Client: The target is a sensor histidine kinase from Micrococcus luteus.

Target sequence: MDLPARLDEFEARLHAAGFAVERSLTELEELPRSLELTVLRVVQESVTNILKHAPRRGTVRLTSELEGADRLVLCIASPMDEGEPRRDRVVVAMASGFGLAGMRERVAVFGGTLMAGPLGGCWVVRAELPLR

Starting minibinder: SRLLEEIKRESEELIEEIKRRMKTATPDQRLYLEMLEIDAELIIKIIEEGAPKSSIGIMIDFLEESSKEISDDPKFREVFERIKRLRELFERLQ

The predicted pose of the binder on its target:
Amino acid sequence: MDLPARLDEFEARLHAAGFAVERSLTELEELPRSLELTVLRVVQESVTNILKHAPRRGTVRLTSELEGADRLVLCIASPMDEGEPRRDRVVVAMASGFGLAGMRERVAVFGGTLMAGPLGGCWVVRAELPLR
Amino acid sequence: SRLLEEIKRESEELIEEIKRRMKTATPDQRLYLEMLEIDAELIIKIIEEGAPKSSIGIMIDFLEESSKEISDDPKFREVFERIKRLRELFERLQ
């Protein structure tokens, strides 16, 4: 599987569903294959969850960058309805649709960490993967 | 170990079977087959990199969970049987 091509496909799916997509993806070239596969699974799970549960308007942001000298930080932020009394339902749906415990364990196999939850009016998945 | 090499070989065979089934998969089935393929390759990398053996069990858990989504289609019977074989080999490793 080719990481750039798969990311393009995920973006196309999001666009077809009505989301705007902003990408700032750096440091994904020349990853060890195990980390490349891990990135693919985190993004795939996040995009699938967004397509099932997120409001079909607004912007999905995909970012990756190096933190310090030795960690890749991957972040997927998706829209939530702000200011509505029912935003808690979206949070519950996103949490129940995202296999957080399983994804956390998958990331941990290679020494990484993952969190997912509401932050700043978005649902955020953040993975930190050590580069070795 | 001989069991680790057998697990690695079985993971390679699973990947090849998934690639064969991908050719006739529906878009929804393709999603799950891609999940299975990634996790099977991760088993191989765990073994090659010398990661803890318990990590193999974690990947097999994921294979089993994802395969439920396609387990009712008989064209994927061989995929499911190979995942079961991986579980059996892993239990012998413990």

Consultant: Every structure and outcome here is a computed prediction, with no experiment to confirm it.

Client: What does the binder's first trial, M35→Y/S55→Y, do?

Consultant: It is predicted to be strongly deleterious. Originally, M35 in helix 2 rests against target R41 and Q44, and S55 in helix 3 against target V109. The variant has no reliable placement, so crowding by the larger rings is only a guess.

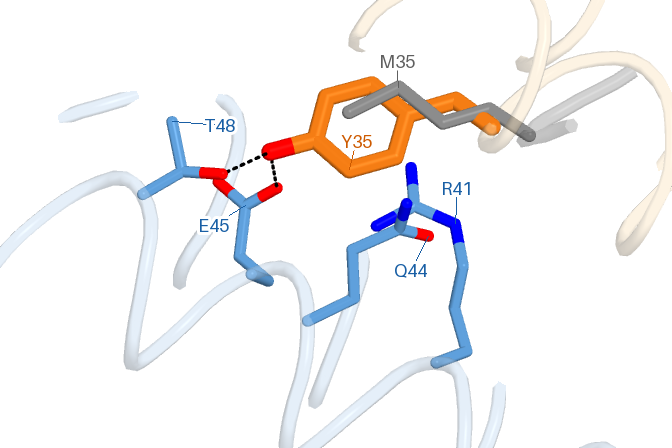
M35→Y near target R41, Q44, E45 and T48, with the old side chain gray, the new one orange and target residues blue. Dashes in these pictures mark polar contacts in a single prediction; some don't hold up in repeat predictions, and the text doesn't count them.

Client: What about E34→I/E37→Q in helix 2?

Consultant: This pair is also predicted to be strongly deleterious. E34 starts with a salt bridge to target R6, while E37 touches target M1. Removing both negative charges may weaken attraction to nearby target arginines, though the new contacts are uncertain.

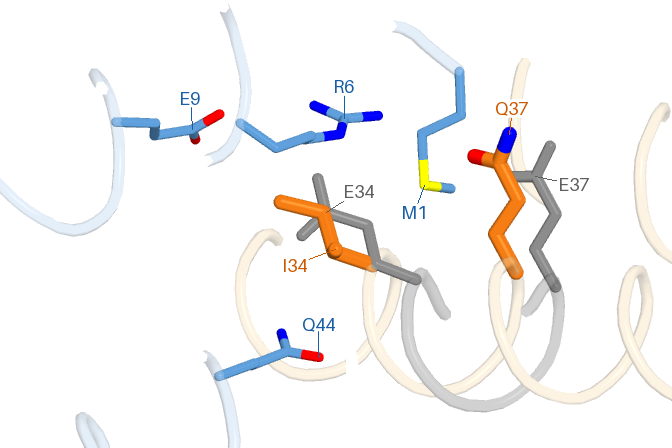
E34→I/E37→Q beside target M1, R6, E9 and Q44.

Client: And M35→T/I38→F?

Consultant: Strongly deleterious, by prediction. I38 nestles against target M1, L37 and R41, one helical turn from M35. The variant cannot be placed confidently. Phenylalanine may fit poorly, or the short, branched threonine may sacrifice reach and helix stability.

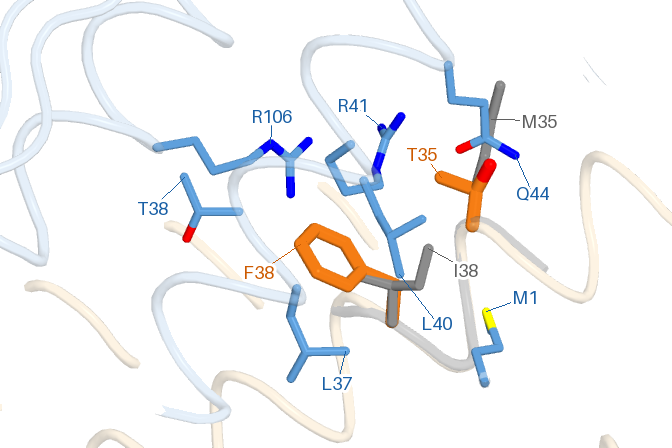
M35→T/I38→F laid onto the earlier design's pose, near target M1, L37, R41 and Q44.

Client: How does I46→Y fare?

Consultant: On the starting design, it is predicted to be strongly deleterious. I46, in helix 2, meets the target's hydrophobic V109 and F110. Tyrosine may be too bulky or polar in these surroundings, but no dependable pose shows why.

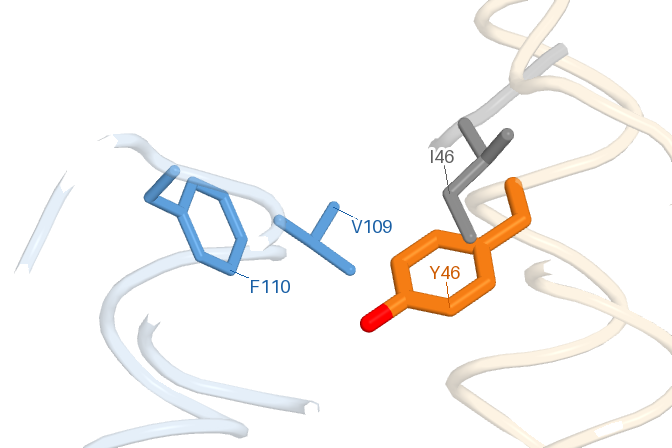
I46→Y beside target V109 and F110.

Client: What happens with M35→F/F62→H?

Consultant: The predicted effect is neutral. F35 keeps methionine's partners and adds target T48. In helix 3, H62 retains target G102 and R106, touches F98 and hydrogen bonds to E105. These extra contacts bring no net gain, so the starting design stays.

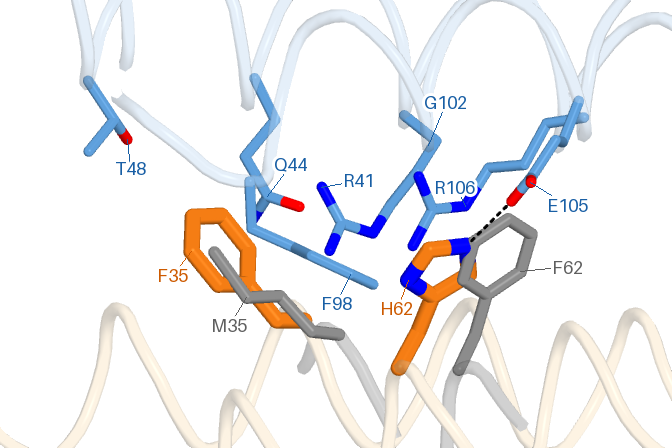
M35→F/F62→H among target R41, Q44, T48, F98, E105 and R106.

Client: And K45→H/E49→K, late in helix 2?

Consultant: That is predicted to be neutral too. H45 keeps lysine's contact with target R33 and adds S34, while K49 gives up glutamate's hydrogen bond to target S34. The changes may offset each other, or both may matter little.

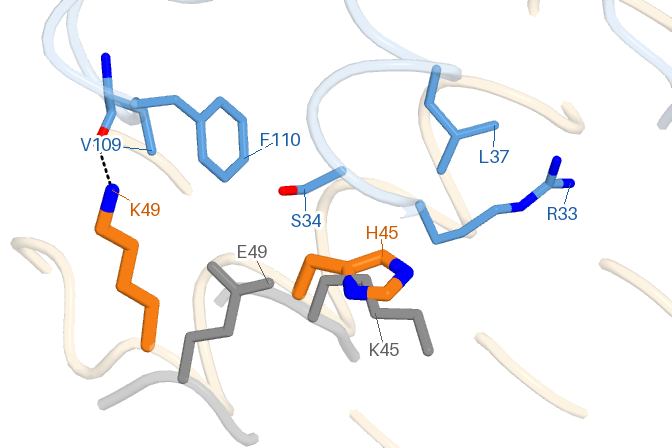
K45→H/E49→K near target R33, S34 and L37.

Client: What of M35→H/S55→Y?

Consultant: It is predicted to be deleterious. The original packing against target R41, Q44 and V109 gives way to an uncertain pose. Both trials containing S55→Y lose ground, which casts suspicion on that substitution without isolating it.

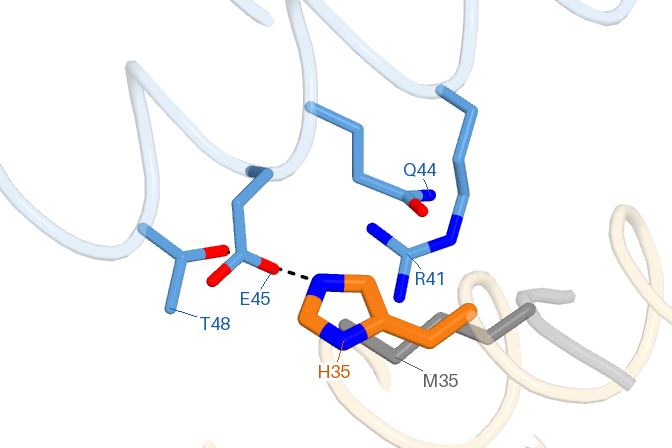
M35→H beside target R41, Q44, E45 and T48.

Client: And D39→N/L42→H, in the middle of helix 2?

Consultant: The prediction for this pair is deleterious. D39 forms salt bridges with target R41 and R106, and L42 lies against target S34, L37 and F110. Asparagine lacks the charge that suits those arginines, and histidine brings polarity to a largely hydrophobic spot. Either could be responsible, but the variant's placement is too uncertain to tell.

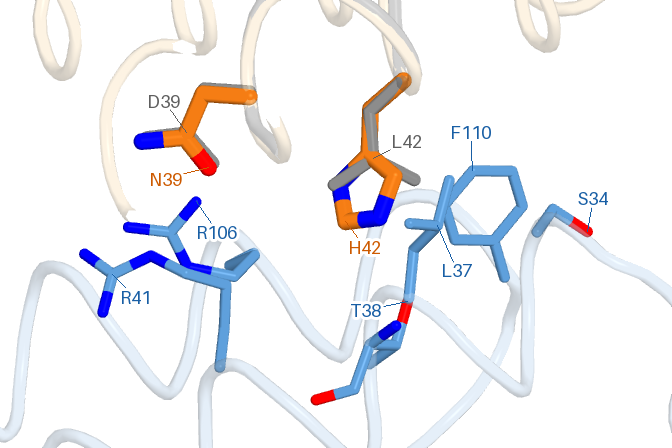
D39→N/L42→H laid onto the earlier design's pose, near target S34, L37, R41, R106 and F110.

Client: What does A51→F do, in the loop between helices 2 and 3?

Consultant: It is predicted to be beneficial, giving a new best design so far. Alanine has no lasting target contact, whereas phenylalanine reaches target F110, plausibly burying hydrophobic surface. Elsewhere, binder I58 gains target E105, and binder M59 loses target R106.

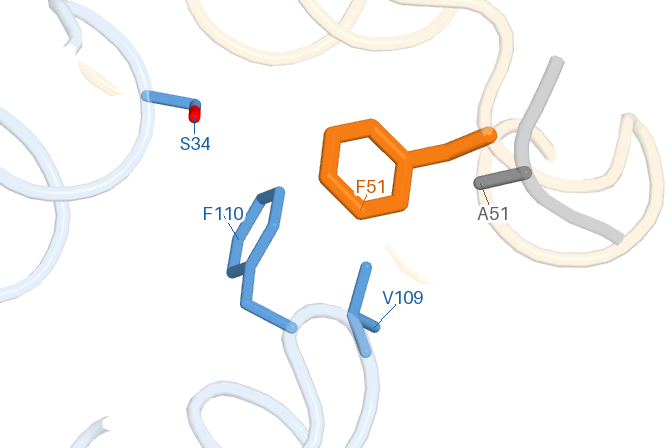
A51→F with target S34, V109 and F110.

Client: With F51 carried forward, what about M35→Y alone?

Consultant: The prediction is neutral, so M35 stays. Tyrosine preserves the packing against target R41 and Q44 and adds hydrogen bonds to target E45 and T48. However, binder D39 loses its salt bridge to target R41, possibly cancelling any gain. This tolerance further implicates S55→Y in the first trial, although the background differs.

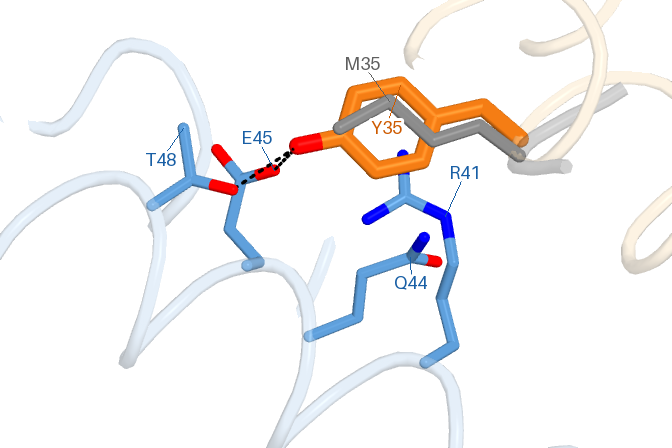
M35→Y near target R41, Q44, E45 and T48.

Client: And I58→Y in helix 3?

Consultant: A deleterious effect is predicted. Isoleucine touches both target E105 and V109, while tyrosine keeps only E105. The compact aliphatic side chain probably fits the valine better.

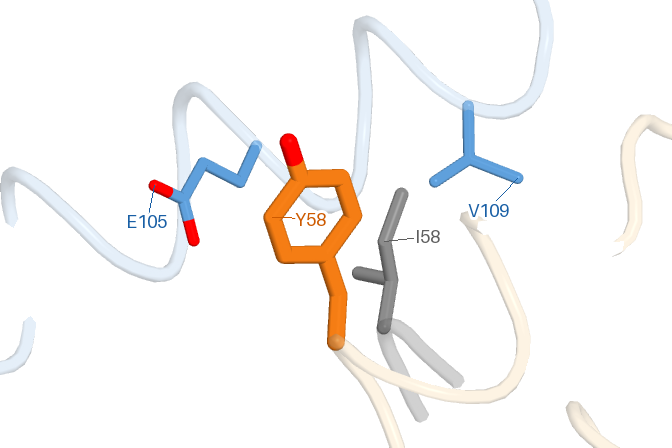
I58→Y beside target E105 and V109.

Client: How about K45→A/F62→Q?

Consultant: This is predicted to be strongly beneficial and becomes the best design so far. A45 still touches target R33 and S34, and removing lysine may ease repulsion from that arginine. Q62 keeps phenylalanine's contacts with target G102 and R106 and adds hydrogen bonds to E105 and R106, as suits an amide that both donates and accepts. Binder E49 also gains hydrogen bonds to the target backbone at R33 and S34. Neither substitution can be credited alone.

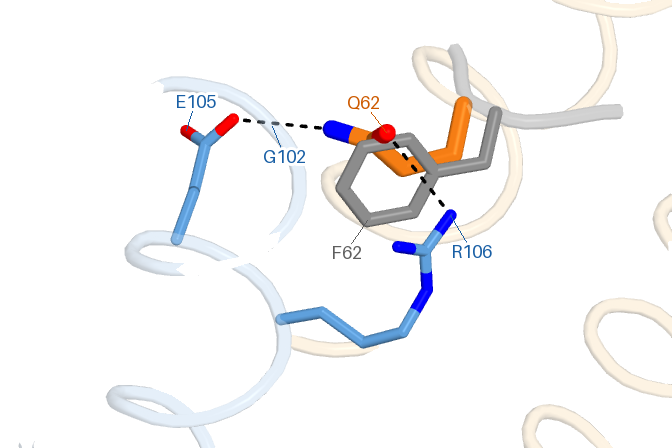
F62→Q with target G102, E105 and R106.

Client: From there, what does E34→D/A45→V do?

Consultant: It is predicted to be deleterious. E34 by now forms a salt bridge with target R13; the shorter aspartate loses it and sits near the like-charged target E9. V45 keeps alanine's partners, but binder L42, I46 and E49 each lose a contact, despite gains around binder D28. Repulsion, valine's bulk or both could be responsible.

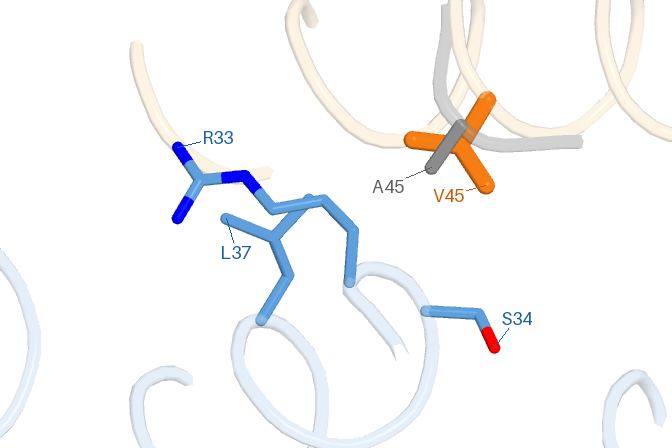
A45→V near target R33, S34 and L37.

Client: And E34→L/E41→L, both in helix 2?

Consultant: The pair is predicted to be neutral and is not kept. L34 trades the salt bridge with target R13 for packing against R6. L41 loses the bridge to target R33, keeps L37 and adds M1. New salt bridges from binder D28 and R30 to target R13 and E9, respectively, may help compensate.

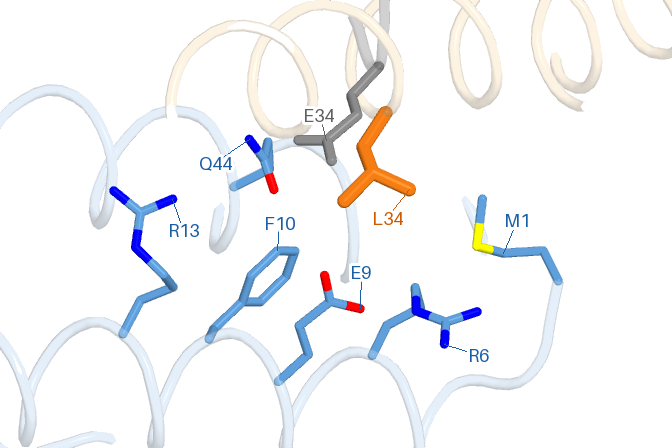
E34→L among target M1, R6, E9 and R13.

Client: What about L31→K/F51→L?

Consultant: Its predicted effect is neutral, leaving the best design so far unchanged. L31, early in helix 2, only grazes the target, and lysine there approaches the like-charged target K52. L51 still reaches target F110, although binder L42 and I46 lose it. Position 51 may therefore need hydrophobic reach more than an aromatic ring.

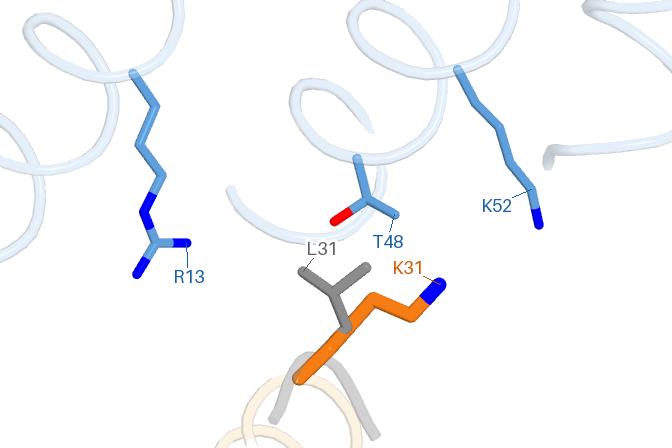
L31→K beside target R13, T48 and K52.

Client: How does E41→L/I46→Y fare?

Consultant: It is predicted to be beneficial, and both substitutions are kept. L41 again exchanges the salt bridge with target R33 for contact with M1, retaining L37. Position 46 moves from target F110 to S34 and V109. Binder D28 gains a salt bridge to target K52, while binder L42 and M59 lose some packing.

I46→Y alone is predicted to be strongly deleterious on the starting design, so context matters. Perhaps binder F51 now covers target F110 and frees tyrosine to settle elsewhere, but no trial isolates that.

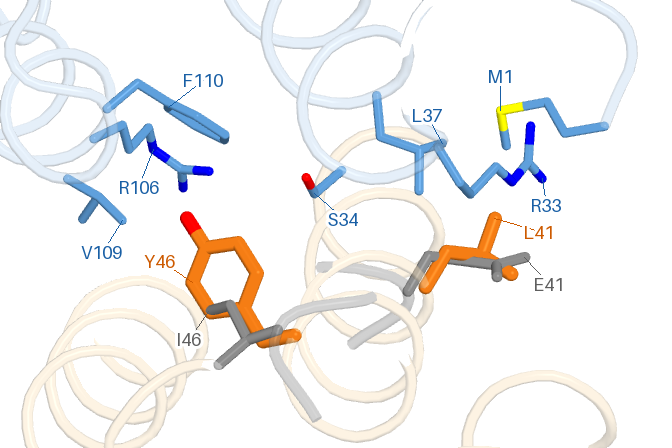
E41→L/I46→Y near target M1, S34, L37, V109 and F110.

Client: Which design is best overall?

Consultant: The one carrying E41→L/K45→A/I46→Y/A51→F/F62→Q, whose modelled interface is confident and far better than the start's.

Final design: SRLLEEIKRESEELIEEIKRRMKTATPDQRLYLEMLEIDALLIIAYIEEGFPKSSIGIMIDQLEESSKEISDDPKFREVFERIKRLRELFERLQ

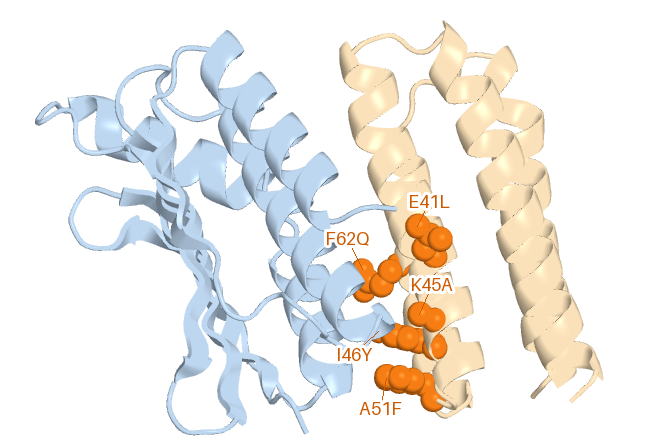
The whole final complex, with the target pale blue, the binder pale orange and the substituted side chains as orange spheres.

Client: What does this target want from a binder?

Consultant: The predictions favor hydrophobic packing along helix 2 and the following loop. Binder I38, L41 and L42 gather around target L37, M35 lies against target R41 and Q44, and Y46, F51 and helix 3's I58 cover the target's V109 and F110 patch. Position 35 appears to tolerate phenylalanine or tyrosine, while 51 benefits from a large hydrophobic side chain.

They also favor matched polar groups: an acid at binder 39 for target R41 and R106, glutamates at 34 and 37 for target R13 and R6, and a small residue at 45 together with glutamine at 62, which links target E105 and R106.

They disfavor tyrosine at binder 58 and probably 55, and tyrosine at 46 without supporting changes. The pairs E34→I/E37→Q, M35→T/I38→F, D39→N/L42→H and E34→D/A45→V are also predicted to be deleterious. Extra contacts alone do not ensure a better prediction.